The target is a flagellar FlbD family protein from the Terrabacteria group.

Target sequence: MVLVTRLSGQELVLNCDLIEKIEATPDTVITLSGGSNYMVREGVQEVVDRIIAFRSAVIRAASFPDPGDQSPKLRVVKPVEAEEE

Starting minibinder: SFYAAFFRGEPPRWFRIRVGGMEIEVLAHNVRELVFLFVDFASRLAPRIPVVVDVKEFEEDPEAYFRELGRKLGLPPEEVLRRFAEFVRRNQ

Co-folded model of the target and the binder:
Amino acid sequence: MVLVTRLSGQELVLNCDLIEKIEATPDTVITLSGGSNYMVREGVQEVVDRIIAFRSAVIRAASFPDPGDQSPKLRVVKPVEAEEE
Amino acid sequence: SFYAAFFRGEPPRWFRIRVGGMEIEVLAHNVRELVFLFVDFASRLAPRIPVVVDVKEFEEDPEAYFRELGRKLGLPPEEVLRRFAEFVRRNQ
Repeated sequence: MVLVTRLSGQELVLNCDLIEKIEATPDTVITLSGGSNYMVREGVQEVVDRIIAFRSAVIRAASFPDPGDQSPKLRVVKPVEAEEE
Repeated sequence: SFYAAFFRGEPPRWFRIRVGGMEIEVLAHNVRELVFLFVDFASRLAPRIPVVVDVKEFEEDPEAYFRELGRKLGLPPEEVLRRFAEFVRRNQ
């Protein structure tokens, strides 16, 4: 995944595995599978660096364990209405 | 790192996601991390579907994103939320 910023300032997250190309024309344009494209504020190298940083952070979390870093990630709250059939 | 920038200065907190009659809580440092979890989940559930999420729109109306993903896959939106909950538990 990668976080990018539209020219408007809106933040987007997209799946970097579906990026077909990243071009500067002169603004950075990200093209996804299926032909959708997004013009973003970040430079081409900054987008690439963010993708690498995310993938590296996942690997680092697995490789450099913090002995006290085991927080719960999910708590399911019971549905309130759908069960009255 | 990019993750460090996401989490800087904020302790983790519980985010509530309600879709139809189902509600879950997810522990995350901020809404950006929550959106990353959703996009990661969606990419695994539907690897050929480009998923792009506006962070502010997701924070304001996450149900819309679960509903749209369900529509594209032929799944009820509550089933999509249930699978997301399982994904978060297994991968966190």

Every structure and binding effect described here is a computer prediction, not a measurement.

Does the binder replacement A5Y compromise binding relative to the parent sequence, the best design so far?

Prediction: No, it matches it. Neither alanine nor the much larger tyrosine at this site in the first helix keeps steady contact with the target. The starting design remains the parent.

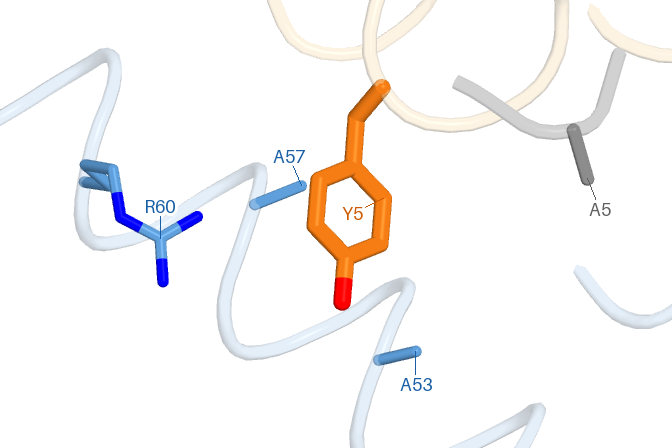
Binder A5Y near target A53, A57 and R60, with the old binder overlaid on the new pose, the old side chain gray, the new one orange and target residues blue. Each close-up shows one of several predicted models, with close polar atoms joined by dashes; the description keeps to bonds found in a majority of the models.

How does the Y3E, F36L, Q92M variant stack up against the parent sequence on binding?

Prediction: Behind it, so it is dropped. Binder position 3 loses target F54, and position 92 loses target K73. L36, in the second helix, keeps target M1, V13 and F54 but not V2 or L3. Trading an aromatic ring for a charge beside the hydrophobic F54 may be costly, but no replacement is isolated.

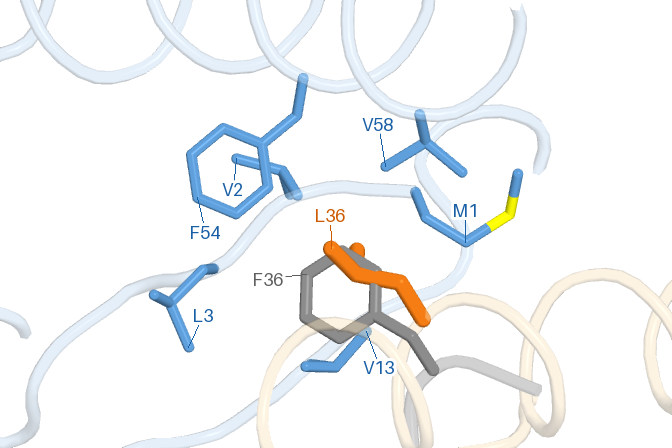
Binder F36L with target M1, V2, L3, V13, F54 and V58.

Is the combination Y3W, E23K, Q92M affinity-enhancing, affinity-reducing or affinity-neutral?

Prediction: Affinity-neutral, and not kept. Binder W3 still rests on target F54, and M92 on target K73. K23, in the second strand, retains the backbone hydrogen bond to target V77, which can survive a reversal of side-chain charge.

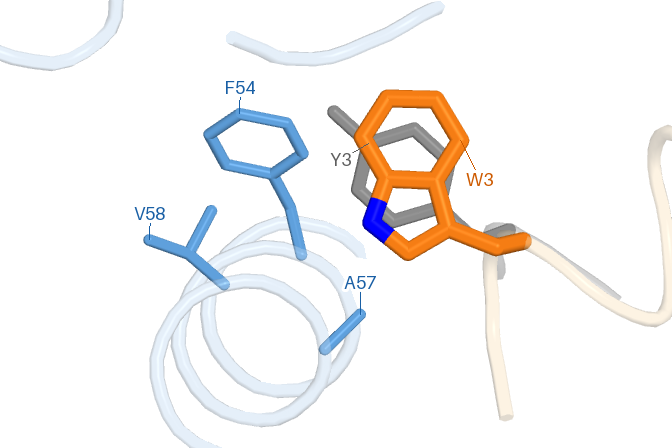
Binder Y3W with target F54, A57 and V58.

How should the V88D variant be ranked against the parent sequence in binding the target?

Prediction: Level with it, so the parent stays. In the binder's last helix, V88 touches L74 in the target's tail. Aspartate keeps that contact, reaches target K73 and hydrogen-bonds to the L74 backbone, all without a net gain.

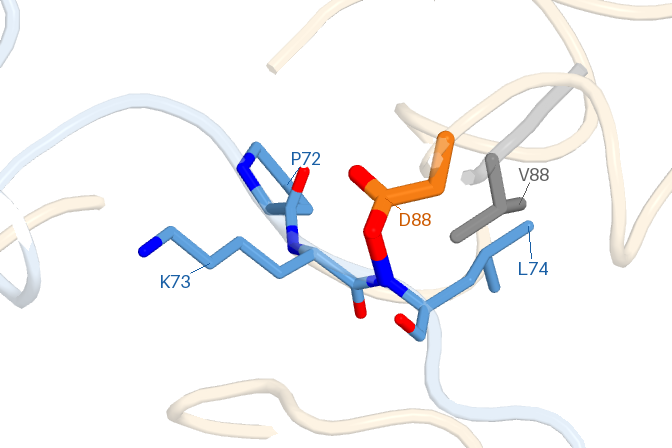
Binder V88D with target P72, K73 and L74.

Do I24F, V39L and D54S together compromise binding?

Prediction: No, they match the parent sequence and are set aside. Binder F24 sits against target L74 and V76, which isoleucine only grazes. L39 keeps target M1, V13 and L14 but loses N15, while S54 trades contact with target L12 for a hydrogen bond to Q10. Gains and losses may cancel.

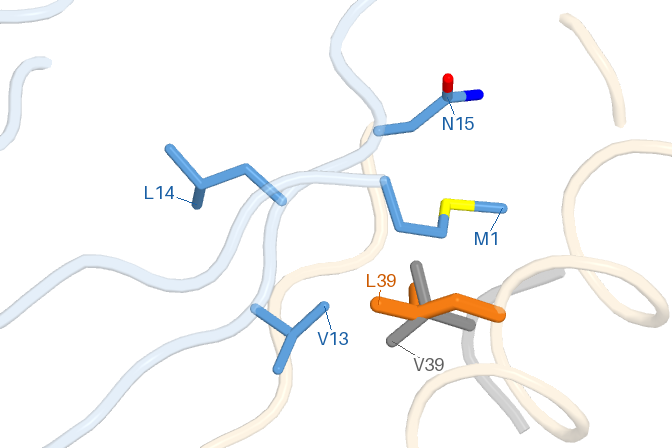
Binder V39L with target M1, V13, L14 and N15.

How does Q92N stack up against the parent sequence?

Prediction: Roughly level, and not adopted. The shorter amide at the binder's C-terminus only brushes target K73, suggesting that glutamine's closer contact is worth little.

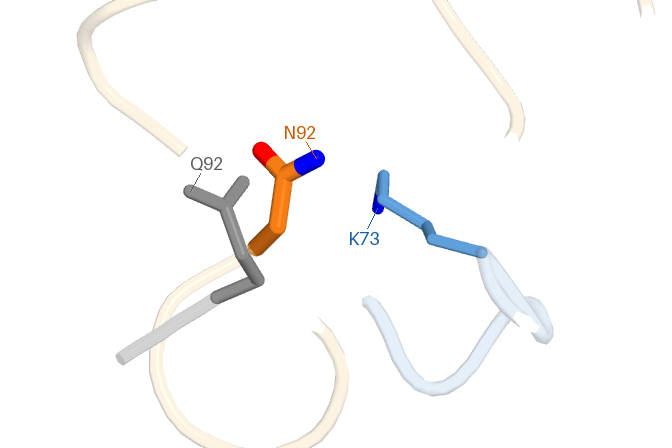
Binder Q92N with target K73.

Do R32K, V51E and Q92N together enhance affinity, reduce it or leave it unchanged?

Prediction: They leave it about unchanged and are not kept. Binder K32 preserves the salt bridge to target E11 and adds contact with L3. Loop residue E51 gains a backbone hydrogen bond to target N15 and touches L18 and L32, but binder V39 loses target L14 and binder S43 loses N15. N92 still meets target K73.

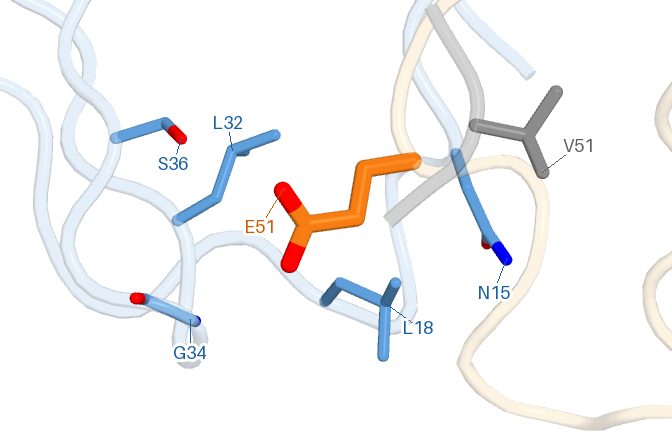
Binder V51E with target N15, L18, L32, G34 and S36.

Where should A85L be ranked against the parent sequence?

Prediction: Level with it, so the parent stands. Leucine in the binder's last helix touches target L74, as alanine does. The pose shifts and binder L27 loses target K73, so the added hydrophobic bulk brings no evident benefit.

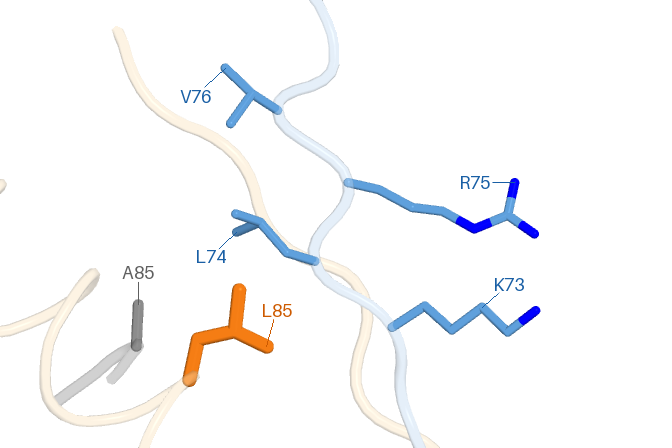
Binder A85L with target K73, L74, R75 and V76.

Does F36V compromise binding?

Prediction: No, it matches the parent sequence, which is retained. Valine gives up target V2 and L3 but holds M1, V13 and F54. A small nonpolar side chain seems sufficient for this hydrophobic patch.

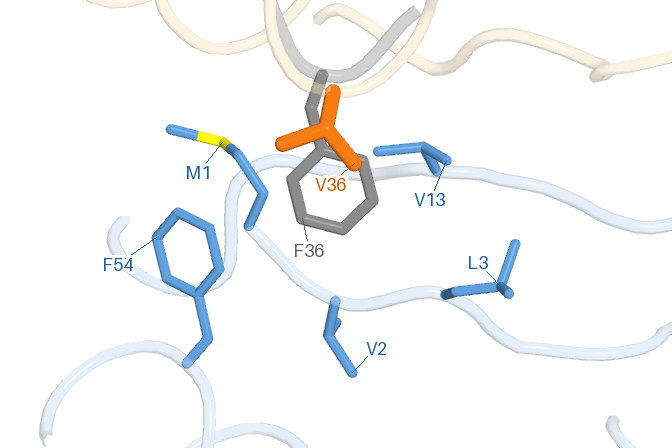
Binder F36V with target M1, V2, L3, V13 and F54.

How does F36R stack up against the parent sequence?

Prediction: Behind it, and discarded. Of the patch that phenylalanine covers, arginine keeps only target V13. Since valine is tolerated, the likely problem is a charge on a hydrophobic surface, rather than the missing ring.

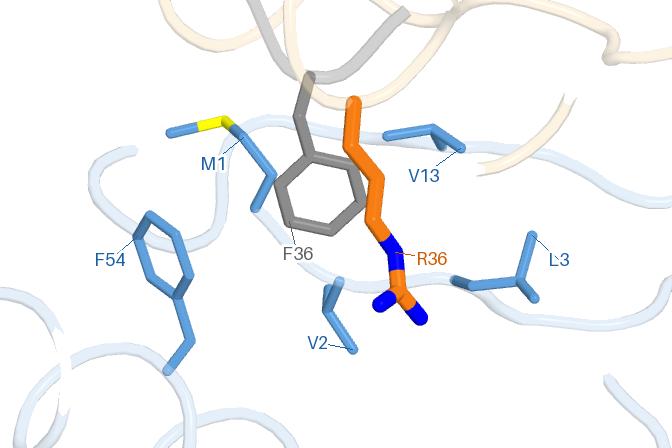
Binder F36R with target M1, V2, L3, V13 and F54.

Is E25Q affinity-enhancing, affinity-reducing or affinity-neutral?

Prediction: Affinity-neutral, and not carried forward. In the binder's second strand, glutamine exchanges the salt bridge to target R75 for a hydrogen bond, keeping the backbone pairing and the contact with target V77. The charge appears dispensable.

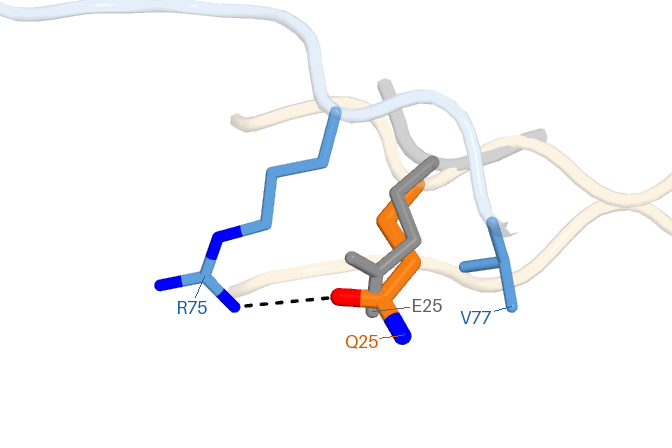
Binder E25Q with target R75 and V77.

How should the F2Y, R32N, P50M variant be ranked against the parent sequence?

Prediction: Below it, so it is dropped. Binder Y2 leaves target L3, R50, A53 and F54 for V58. The short, uncharged N32 loses the salt bridge to target E11, and M50 keeps target L32 but not L18. Any of these could contribute.

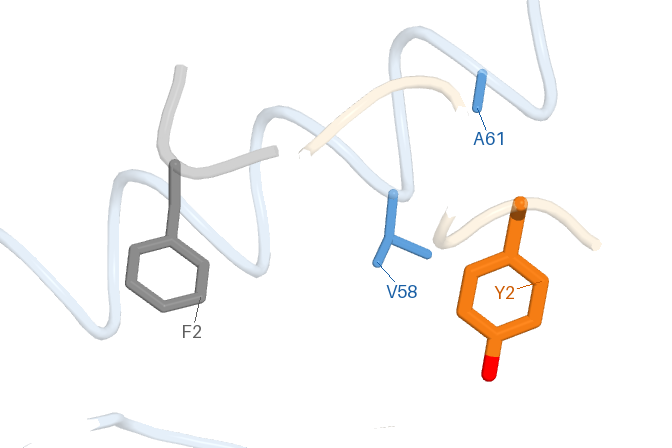
Binder F2Y with target V58 and A61, the old binder overlaid on the new pose.

Does P50N compromise binding?

Prediction: No, it is an improvement and becomes the parent sequence. In this binder loop, proline lies against target L18 and L32. Asparagine keeps L32 and hydrogen-bonds to the backbone of target S33, which proline cannot do. That bond, or a less constrained loop, may explain the gain.

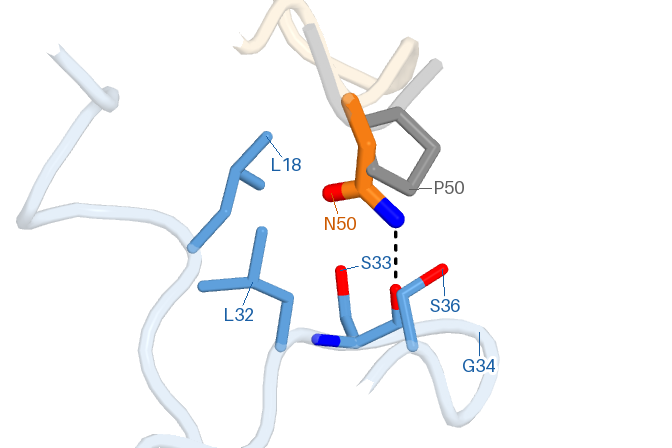
Binder P50N with target L18, L32, S33, G34 and S36.

How does the I24F, V26M, V55R variant stack up against the parent sequence?

Prediction: Behind it, and not kept. Binder positions 24 and 26 meet the target's tail much as before. R55 keeps the backbone hydrogen bond to target E11 and adds a salt bridge, while binder V39 loses target L14. These contacts do not clearly explain the decline.

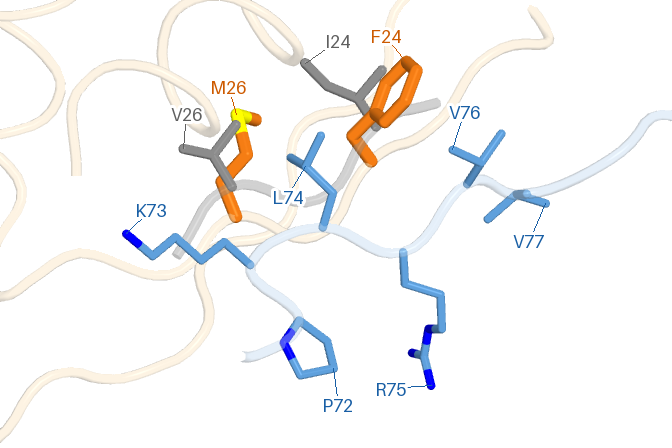
Binder I24F and V26M with target P72, K73, L74, R75, V76 and V77.

Is the combination A5Y, F6L, F36I affinity-enhancing, affinity-reducing or affinity-neutral?

Prediction: Affinity-enhancing, and all three enter the parent sequence. Binder Y5 now lies against target L3 and R50, while L6 gives up target F54. The smaller I36 holds target V13 and F54 but releases M1, V2 and L3. A5Y alone was neutral on the starting design, so trimming the two phenylalanines may let the tyrosine settle in, though the credit belongs to the group.

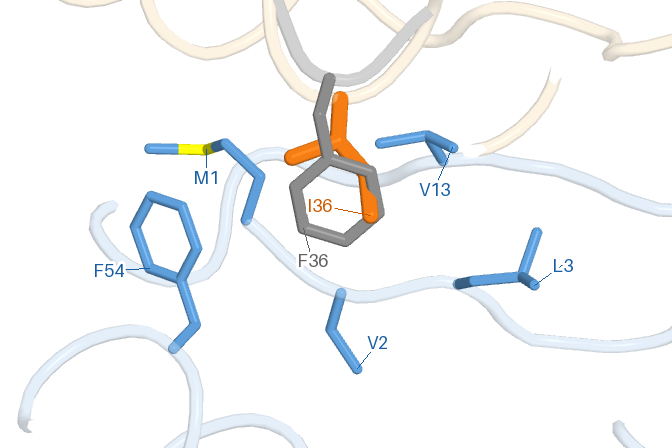
Binder F36I with target M1, V2, L3, V13 and F54.

Where should the Y5R, R44H, P47V variant be ranked against the parent sequence?

Prediction: Below it, so the parent stays. Binder R5 forms a salt bridge to target E46 but abandons L3 and R50. H44 and V47 lose faint contacts with target V58 and L18, respectively. Losing the tyrosine's broad face is a plausible cause, but it is not isolated.

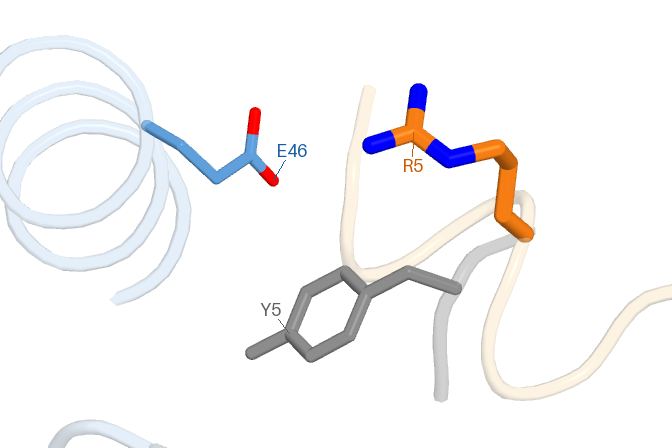
Binder Y5R with target E46, the old binder overlaid on the new pose.

Does I24L compromise binding?

Prediction: No, it matches the parent sequence and is not adopted. Leucine, similar in size and hydrophobicity, touches target L74 and V76 just as isoleucine does.

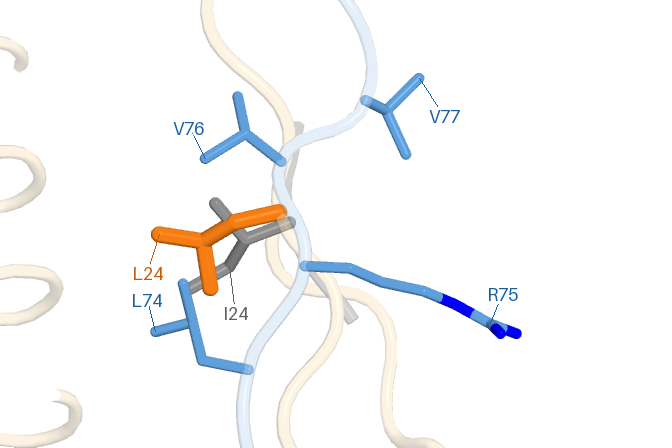
Binder I24L with target L74, R75, V76 and V77.

How does I24R stack up against the parent sequence?

Prediction: Ahead of it, and carried forward. Arginine leaves target L74 and V76 and finds no steady partner. The pose shifts, binder W14 loses target R75, and binder E23 and E25 lose their backbone hydrogen bonds to target K78 and R75. No new contact explains the gain, although the losses suggest that holding the tail is unnecessary.

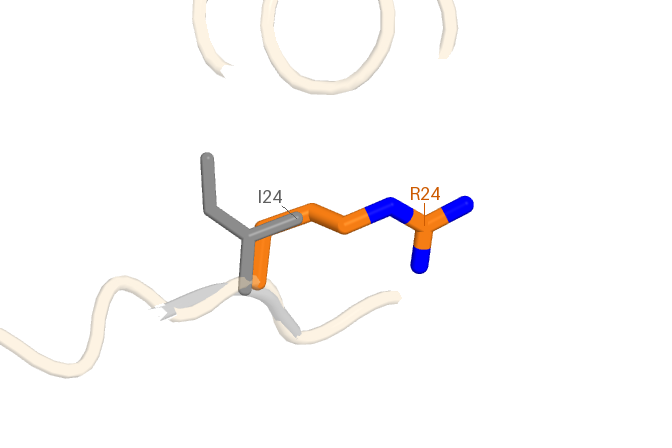
Binder I24R, the old binder overlaid on the new pose, with no target residue close enough to draw.

The best design overall carries A5Y, F6L, I24R, F36I and P50N. Its interface is confidently modelled, and it is predicted to bind far better than the starting design.

Final sequence: SFYAYLFRGEPPRWFRIRVGGMEREVLAHNVRELVILFVDFASRLAPRINVVVDVKEFEEDPEAYFRELGRKLGLPPEEVLRRFAEFVRRNQ

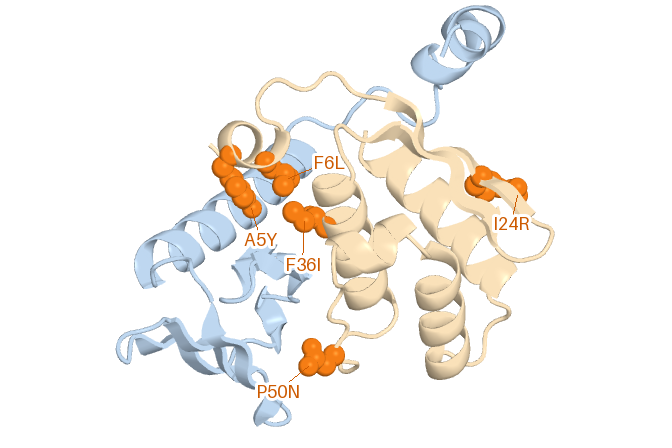
The final complex, with the target pale blue, the binder pale orange and side chains that differ from the start as orange spheres.

What does this target want from a binder?

The predictions favor nonpolar cover for the surface around target M1, L3, V13 and F54. Binder V35, I36 and V39 supply compact hydrophobic side chains over V13. Aromatic F2 meets target A53, F54 and A57, aromatic Y5 meets L3 and R50, and D40 also touches M1 and F54.

Along the target's strand, they favor backbone hydrogen bonds from binder V53 to target V13 and from binder V55 to target E11, with hydrophobic V52 against target L12, L14 and Y38. Polar support comes from a positive residue at binder position 32, paired with target E11, and from binder D54, hydrogen-bonded to target Q10. Asparagine is preferred to proline at binder position 50, where it ends up against target L18.

The clearest thing to avoid is arginine at binder position 36. Combinations that put a charge at position 3 or 5, or that disturb F2 and R32 together, also fare worse in the predictions. Extra contacts with the target's tail, K73 to V80, bring no predicted gain, and the final design does without that segment.